Side-chain changes in a nanobody against a DUF3077 protein

The target is a DUF3077 domain-containing protein from Pseudomonas abietaniphila: MVTLNEEPFLPSAALDAAEKALKNLRSCISPTQALHTSIAVEDTVKGLKLSGVITDEQAKRLYLLFETTLEIMLRDLAGKEDGPRQFP

The starting binder is a nanobody (VHH): QVQLVESGGGVVQPGRSLRLSCAASGSLSNILVMGWYRQAPGKQRELVASIVVGLGSKNYADSVKGRFTISRDNSKNTMYLQMNSLKPEDTAVYYCYARKYRDSDSDSLEPVNYWGQGTQVTVSS

Modelled complex:
């Protein structure tokens, strides 16, 4: 007797949306832009979950990826807005 | 699980100042960002000022740089927006805003973005 299991996988449309959202977030040049962009990213993941395109586990993984990305961006971009004062 | 209550709005003449306050309550241990949005009639809401809580860094929209100052008083769980040199184009409803980290154990549908109910600022002669 052969038992087959099929694991869920991320559909192409969800993968495309996630990759586009990640690229949009990583392209931000200021903390204000990154934060504002992240709201749309959160809404995208919520929409995929509510429509049943992704599972709860997949949604949690995407949220973690995007939150980690946002935190890195906020940290990295904060050092770029104003250089240290260097002129006497 | 975060409640935000704004105060300090009003009607003022151009060139005058106002100070907005935002009292925060509820589950506050996990806040990533606090800030201020505004929305004028017929326009999209915009982020005008923010603090990244862990870093303490402050960020401003270009339209308010040099005129507005965001600050926090952790002892009172209160955030402020000092608005100087007000212009008619600053007329809007101002919303207090908070962004939480998502808890790994939380429901995947639980929101991380929280807004207050808003306070009206009108700059008019």
């Amino acid at each position: 007797m052969v038992t087959l299991n099929e694991e869920p996988f991320l559909p192409s449309a969800a993968l495309d949306a996630a990759e586009k959202a990640l690229k949009n977030l990583r392209s931000c040049i200021s903390p204000t832009q990154a934060l504002h962009t992240s709201i749309a990213v959160e809404d995208t993941v919520k929409g995929l979950k509510l429509s049943g395109v992704i599972t709860d586990e997949q949604a949690k993984r995407l949220y973690l990826l995007f939150e980690t990305t946002l935190e890195i961006m906020l940290r990295d971009l904060a050092g770029k807005e104003d250089g240290p004062r260097q002129f006497p | 699980q975060v409640q935000l209550v704004e105060s300090g709005g009003g009607v003022v003449q151009p060139g005058r100042s106002l100070r907005l306050s935002c009292a925060a309550s509820g589950s506050l241990s996990n806040i990533l960002v606090m800030g201020w949005y505004r929305q004028a009639p017929g326009k999209q809401r915009e982020l005008v000022a923010s603090i990244v809580v862990g870093l303490g860094s402050k960020n401003y929209a270009d339209s308010v740089k040099g005129r507005f100052t965001i600050s926090r008083d952790n002892s009172k769980n209160t955030m402020y927006l000092q608005m100087n040199s007000l212009k008619p184009e600053d007329t809007a409803v101002y919303y207090c805003y908070a962004r939480k980290y998502r808890d790994s154990d939380s429901d995947s549908l639980e929101p991380v973005n929280y807004w207050g109910q808003g306070t009206q600022v009108t700059v008019s002669s």

The site is mostly helical. The target offers nonpolar side chains such as Leu35, Ile39, Leu50 and Leu74, acids at Glu42, Asp56, Glu67 and Glu71, and bases at Lys49, Lys60 and Arg75. The nanobody meets them with its three CDR loops and part of its framework. Numbering runs sequentially along each chain, without an antibody scheme.

All structures and binding changes here are computed from modelled interfaces, and none is measured. Each round is compared with the working design, the best so far.

1. L109Y, in CDR3, is predicted to bind far more weakly. The binder's Leu109 lies against the target's Lys49 and Leu50, whereas the tyrosine variant has no reliably placed complex. A larger, more rigid ring may not fit where leucine does.

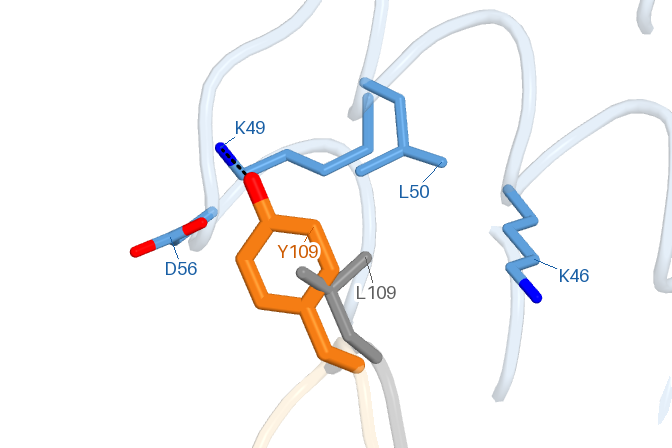
L109Y near the target's Lys49 and Leu50, with the old side chain gray, the new one orange and target residues blue. Throughout, dashed lines are the polar contacts of just the one model drawn; the text goes by what most predictions agree on, which may be fewer bonds.

2. Y97R and R99K alter CDR3 together, and the predicted effect is strongly negative. Tyr97 rests on the target's Ile39, while Arg99 hydrogen-bonds to Ser38 and forms a salt bridge with Glu42. The variant's position is uncertain. Putting a charge beside isoleucine could be costly, as could losing arginine's broad hydrogen-bonding group.

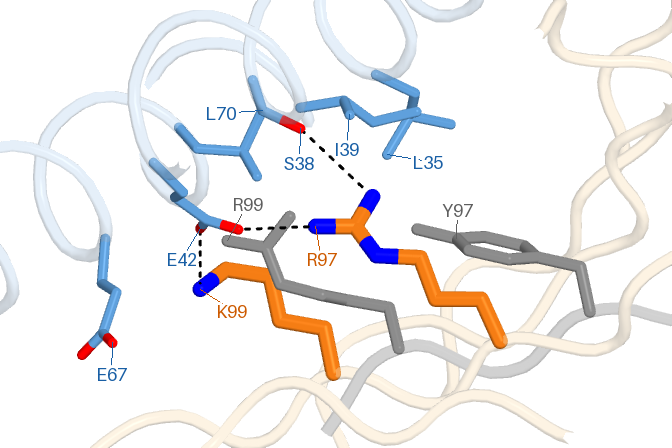
Y97R and R99K with the target's Ser38, Ile39 and Glu42.

3. With N59Y in CDR2, the nanobody is expected to be a much weaker binder. Asn59 sits against the target's Pro31. Aromatic rings often stack well on proline, but no dependable complex emerges here, perhaps for lack of room.

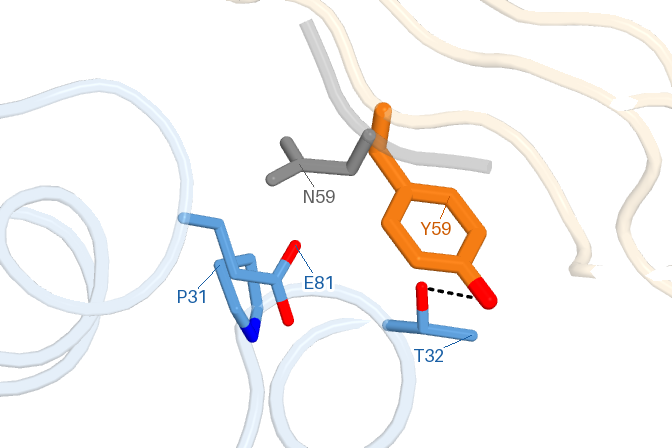
N59Y beside the target's Pro31 and Thr32.

4. V52E in CDR2 and R102K in CDR3 give a design predicted to bind much more weakly. Val52 contacts the target's Leu74, a poor partner for a carboxylate. Arg102 pairs with Glu42, leans on Tyr63 and makes a backbone hydrogen bond with Glu67. Lysine keeps its charge but not its flat tip. The variant cannot be placed with confidence, and either change could be responsible.

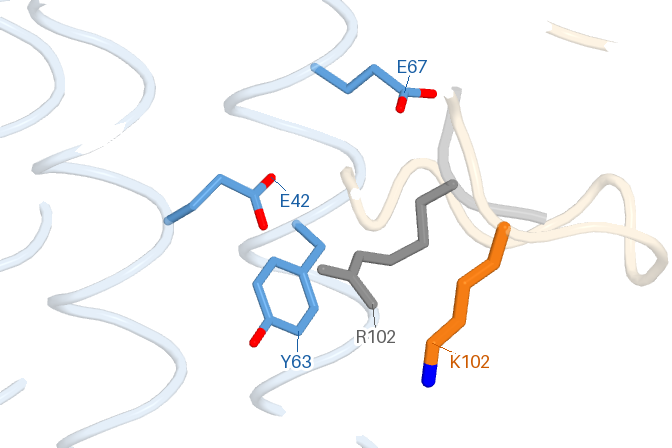
R102K, laid onto the earlier design's pose, with the target's Glu42, Tyr63 and Glu67.

5. For S106M and S108V in CDR3, the predicted effect is positive. Ser106 only grazes the target's Lys60, and Met106 has no lasting contact. Ser108 hydrogen-bonds to Asp56. Val108 gives up that bond but nestles among Lys49, Asp56, Ala59 and Lys60, keeping the backbone hydrogen bond with Tyr63. The carbon portions of charged side chains can form a nonpolar surface, which plausibly suits valine.

Elsewhere, the binder's Arg99 gains a salt bridge with Glu67, its Asp107 no longer crowds the like-charged Asp56, and its Tyr37 loses a hydrogen bond to His36. Neither change is isolated, and both enter the working design.

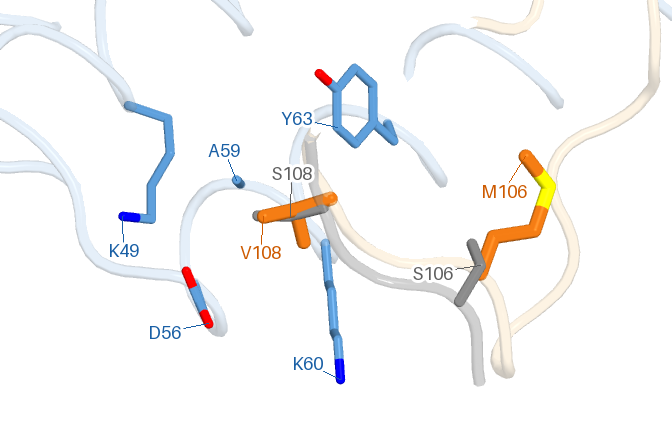
S106M and S108V with the target's Lys49, Asp56, Ala59, Lys60 and Tyr63.

6. V112H, in CDR3, is expected to make a far weaker binder. Val112 lies against the target's Glu42. Histidine could in principle hydrogen-bond to that acid, but the variant has no trustworthy placement. Its ring may crowd a spot that the binder's Arg102 also uses.

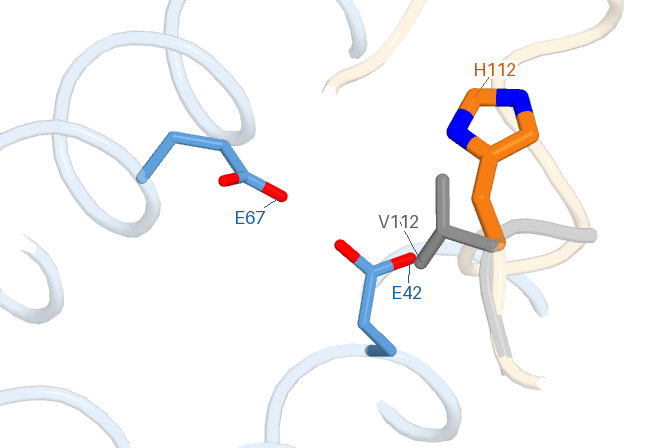
V112H, laid onto the earlier design's pose, near the target's Glu42 and Glu67.

7. L55F and S57Y put aromatic rings into CDR2, and the result is predicted to bind much more weakly. Leu55 rests along the target's Arg75, and Ser57 just brushes Ala78. The new complex is too uncertain to read contacts from. Added bulk is a possible cause, at either position.

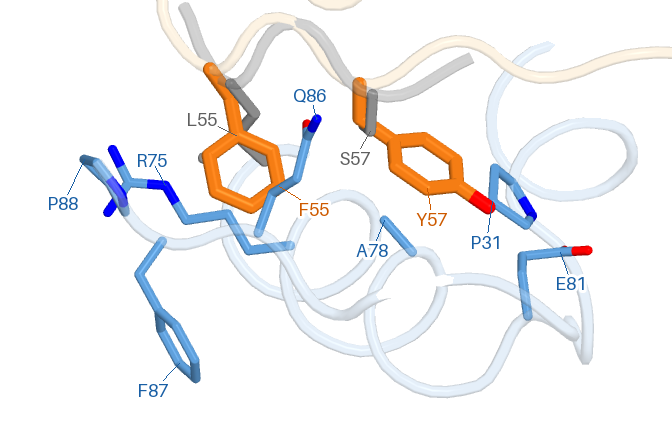
L55F and S57Y with the target's Arg75, Ala78 and Glu81.

8. Y101E, in CDR3, is predicted to bind more tightly. In the working design, Tyr101 makes only glancing contact with the target's Glu67 and Glu71. Glu101 lies against Glu71, bringing like charges together, so the local contacts do not explain the gain. Farther off, the binder's Tyr37 settles against His36 and regains its hydrogen bond, Val108 adds contact with Tyr63, and Tyr97 leaves Leu35 and Ile39. A shift in how the whole nanobody sits may be the reason. Glu101 joins the working design.

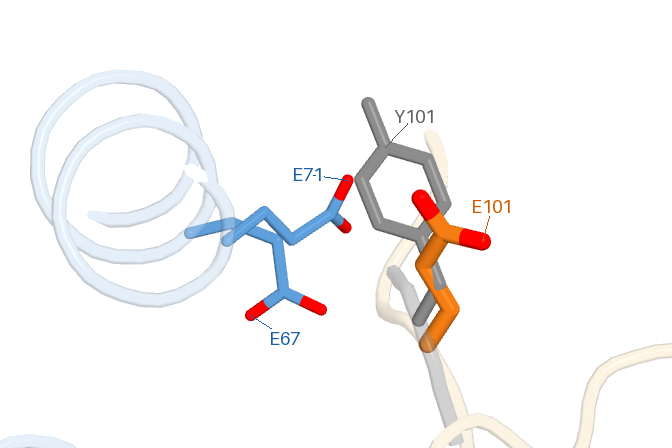
Y101E beside the target's Glu67 and Glu71.

9. With S104D in CDR3, predicted binding is essentially unchanged. Ser104 scarcely reaches the target's Lys60, and Asp104 makes a backbone hydrogen bond with it. No salt bridge appears, and a bond at the rim may add little when water can do the same job. Ser104 stays.

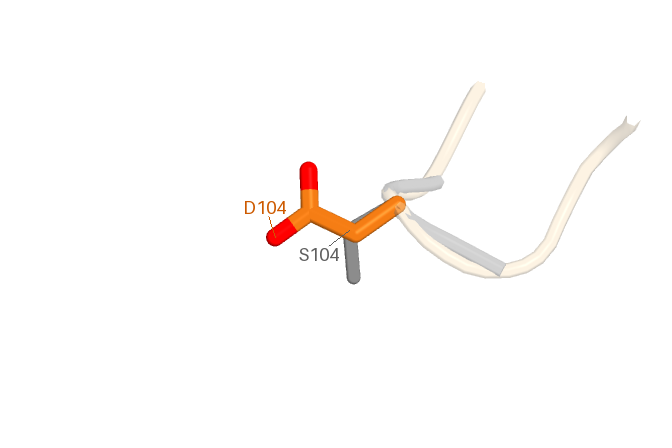
S104D, with no target residue close enough to be drawn.

10. The predicted effect of L32K, in CDR1, is neutral. Leu32 lies against the target's Glu71, while Lys32 instead forms a salt bridge with Glu67. The ion pair may only repay the lost packing and the cost of shedding water. The working design keeps leucine.

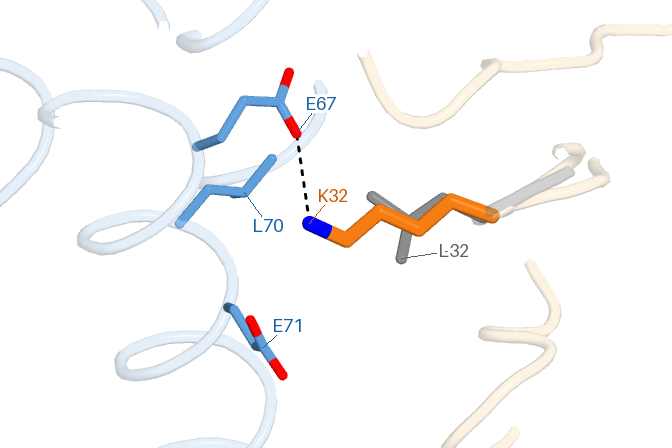
L32K near the target's Glu67, Leu70 and Glu71.

11. S104K and N113D, both in CDR3, have a large negative predicted effect. Ser104 is at the fringe of the target's Lys60, and Asn113 lightly touches Ile39 and Glu42. Each change could bring a charge near one of the same sign, but the variant's placement is unreliable, so repulsion remains a guess.

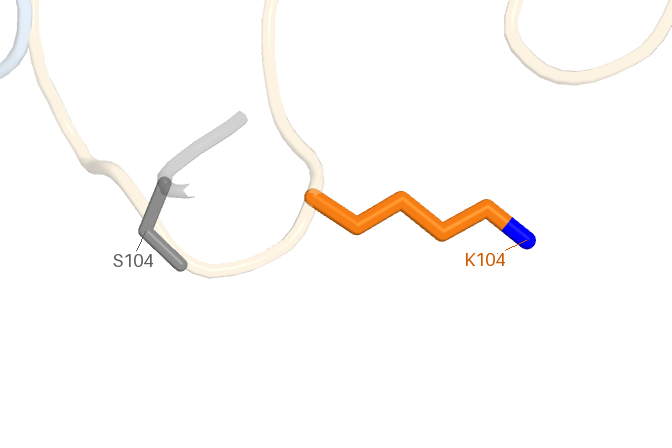
S104K, laid onto the earlier design's pose, with no target residue near enough to be drawn.

12. R102L, in CDR3, is expected to be a much weaker binder. Leucine cannot reproduce Arg102's salt bridge with the target's Glu42, and no well-defined complex remains to show whether the Tyr63 and Glu67 contacts survive. This change stands alone, so it shows that the prediction depends on this arginine. Since the lysine variant of round 4 also fares poorly, shape may matter as well as charge, though V52E clouds that comparison.

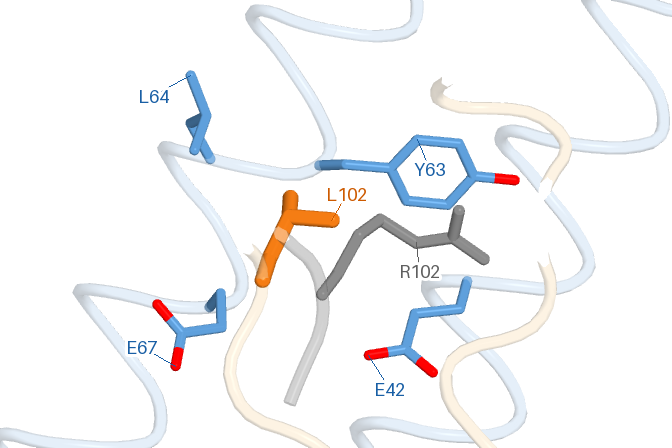
R102L with the target's Glu42, Tyr63 and Glu67.

13. V52Y in CDR2 with E101N in CDR3 is predicted to bind far more weakly. Tyr52 keeps valine's contact with the target's Leu74, and Asn101 replaces the like-charge approach to Glu71 with a hydrogen bond. The binder's Tyr97 and Arg99 also gain contact with Leu35. These contacts look favorable and do not account for the loss.

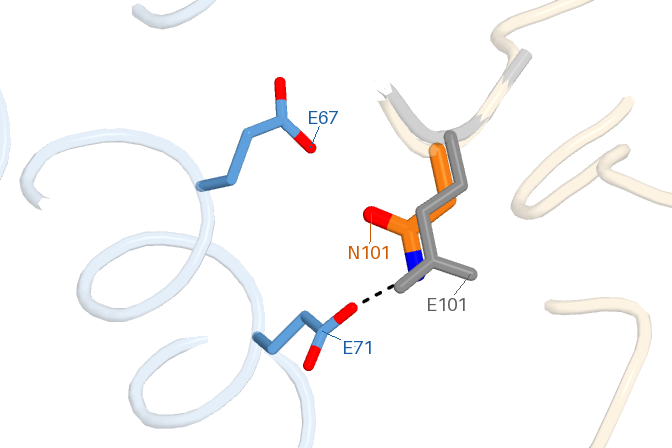
E101N beside the target's Glu67 and Glu71.

14. V108P, in CDR3, leaves predicted binding about level. Pro108 retains valine's contacts with the target's Asp56, Ala59 and Lys60 and the backbone hydrogen bond with Tyr63, but no longer rests against Lys49 or Tyr63. Another compact nonpolar residue apparently serves here. Val108 is retained.

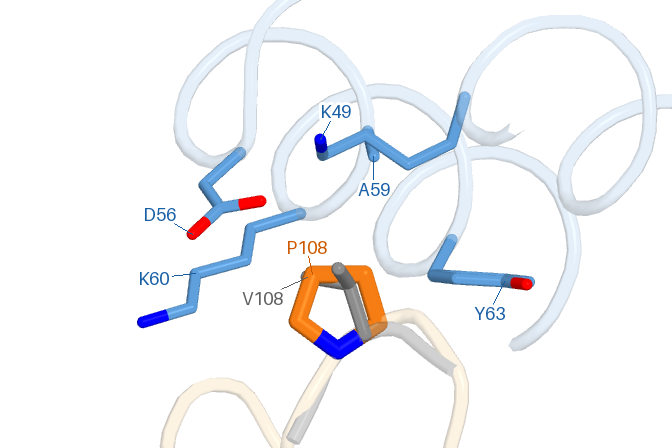
V108P among the target's Lys49, Asp56, Ala59, Lys60 and Tyr63.

15. For S50K in CDR2 and L109E in CDR3, the predicted effect is sharply negative. Ser50 only skims the target's Leu35, and Leu109 lies on Lys49 and Leu50. Although glutamate might pair with Lys49, both changes put charge next to a leucine, which could be costly. No credible complex is found, and their effects cannot be separated.

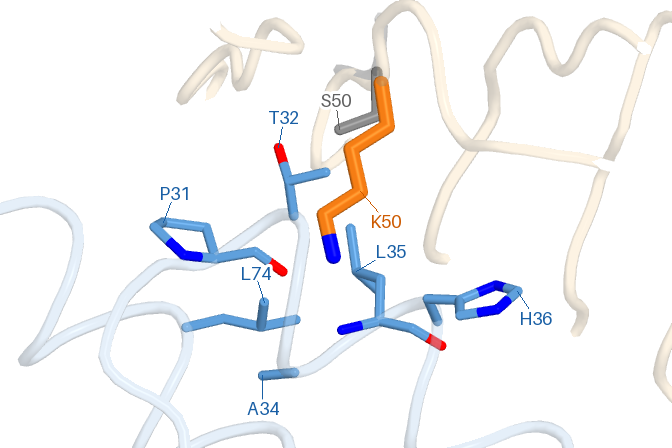
S50K, laid onto the earlier design's pose, near the target's Thr32, Leu35 and Leu74.

16. With R99S in CDR3, the design is predicted to bind much more weakly. Arg99 forms a salt bridge with the target's Glu67, and serine has neither the charge nor the reach to replace it. The variant's placement becomes uncertain, suggesting that this arginine helps anchor the loop.

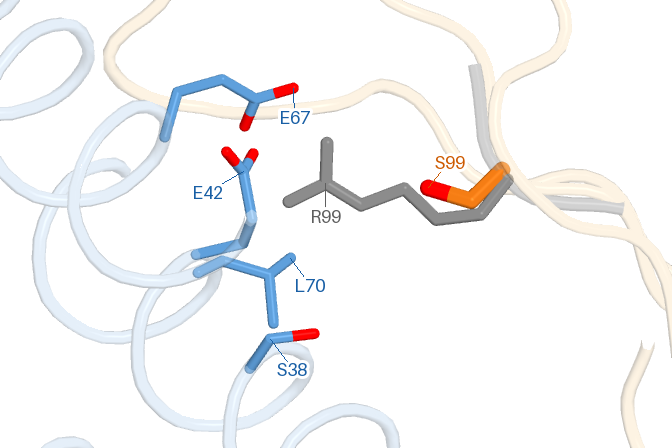
R99S, laid onto the earlier design's pose, with the target's Ser38, Glu42 and Glu67.

17. L55M and K58P, in CDR2, are expected to give a far weaker binder. Met55 lies along the target's Arg75 as leucine does, neither Lys58 nor Pro58 has a persistent target contact, and the binder's Ser57 gains a hydrogen bond to Asp82. The contacts leave the loss unexplained, though proline might distort the loop.

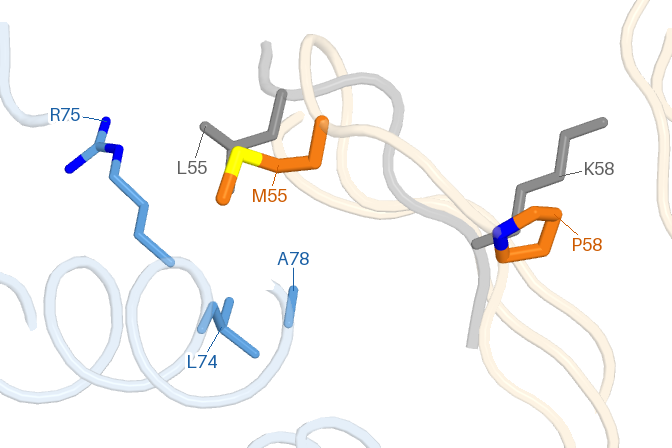
L55M and K58P with the target's Leu74, Arg75 and Ala78.

18. E101K and V108G, in CDR3, are predicted to bind more weakly. Lys101 touches the target's Glu71 without forming a salt bridge. Gly108 loses valine's packing and the backbone bond with Tyr63, keeping only faint contact with Lys60 and Tyr63. The binder's Leu109 moves from Leu50 toward Asp56 and Lys60, Tyr37 stops resting on His36, and Tyr97 returns to Ile39. Emptying position 108 is a plausible cause, but the charge reversal may contribute.

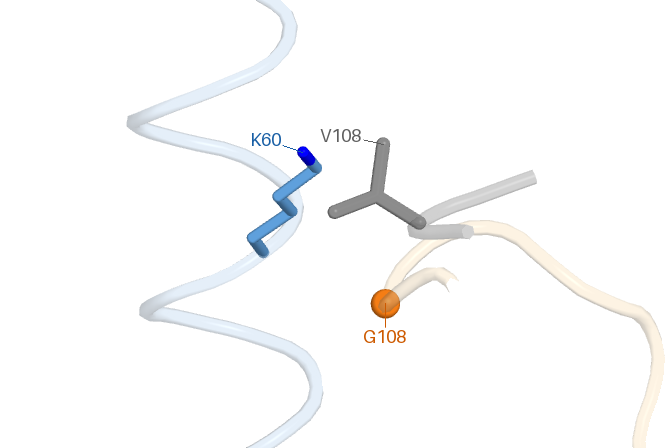
V108G, with the old binder laid onto the new pose, near the target's Lys60.

The best design is the one from round 8, carrying Y101E, S106M and S108V. It has a confidently modelled interface and is predicted to bind far more tightly than the start: QVQLVESGGGVVQPGRSLRLSCAASGSLSNILVMGWYRQAPGKQRELVASIVVGLGSKNYADSVKGRFTISRDNSKNTMYLQMNSLKPEDTAVYYCYARKERDSDMDVLEPVNYWGQGTQVTVSS

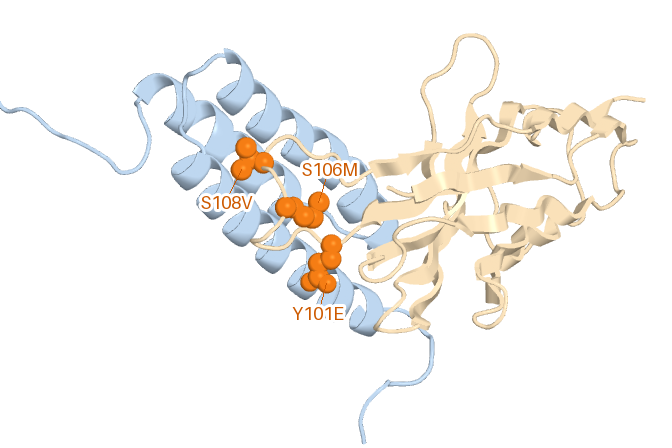
The whole final complex, with the target pale blue, the binder pale orange and the side chains changed from the start (Y101E, S106M, S108V) as orange spheres.

For this target, the predictions favor arginines at binder positions 99 and 102, pairing with the target's Glu67 and Glu42. They favor a compact nonpolar residue, valine or proline, at 108 against Asp56, Ala59 and Lys60, with leucine at 109 against Lys49 and Leu50. Glutamate is preferred to tyrosine at 101 despite the nearby Glu71, for reasons the local contacts do not reveal.

The rest of the modelled interface is largely packing. The binder's Val33, Tyr37, Leu47 and Trp115 cover the target's Thr32, Leu35, His36 and Ile39, while its Val52 and Leu55 meet Leu74 and Arg75. Lysine at 32 and aspartate at 104 are tolerated without predicted gain.

The predictions argue against removing either arginine and against rings such as tyrosine at 59 or 109 and histidine at 112. Less certainly, because these changes come in pairs, they disfavor added bulk or proline in CDR2, glycine at 108, and new charges beside the target's nonpolar residues.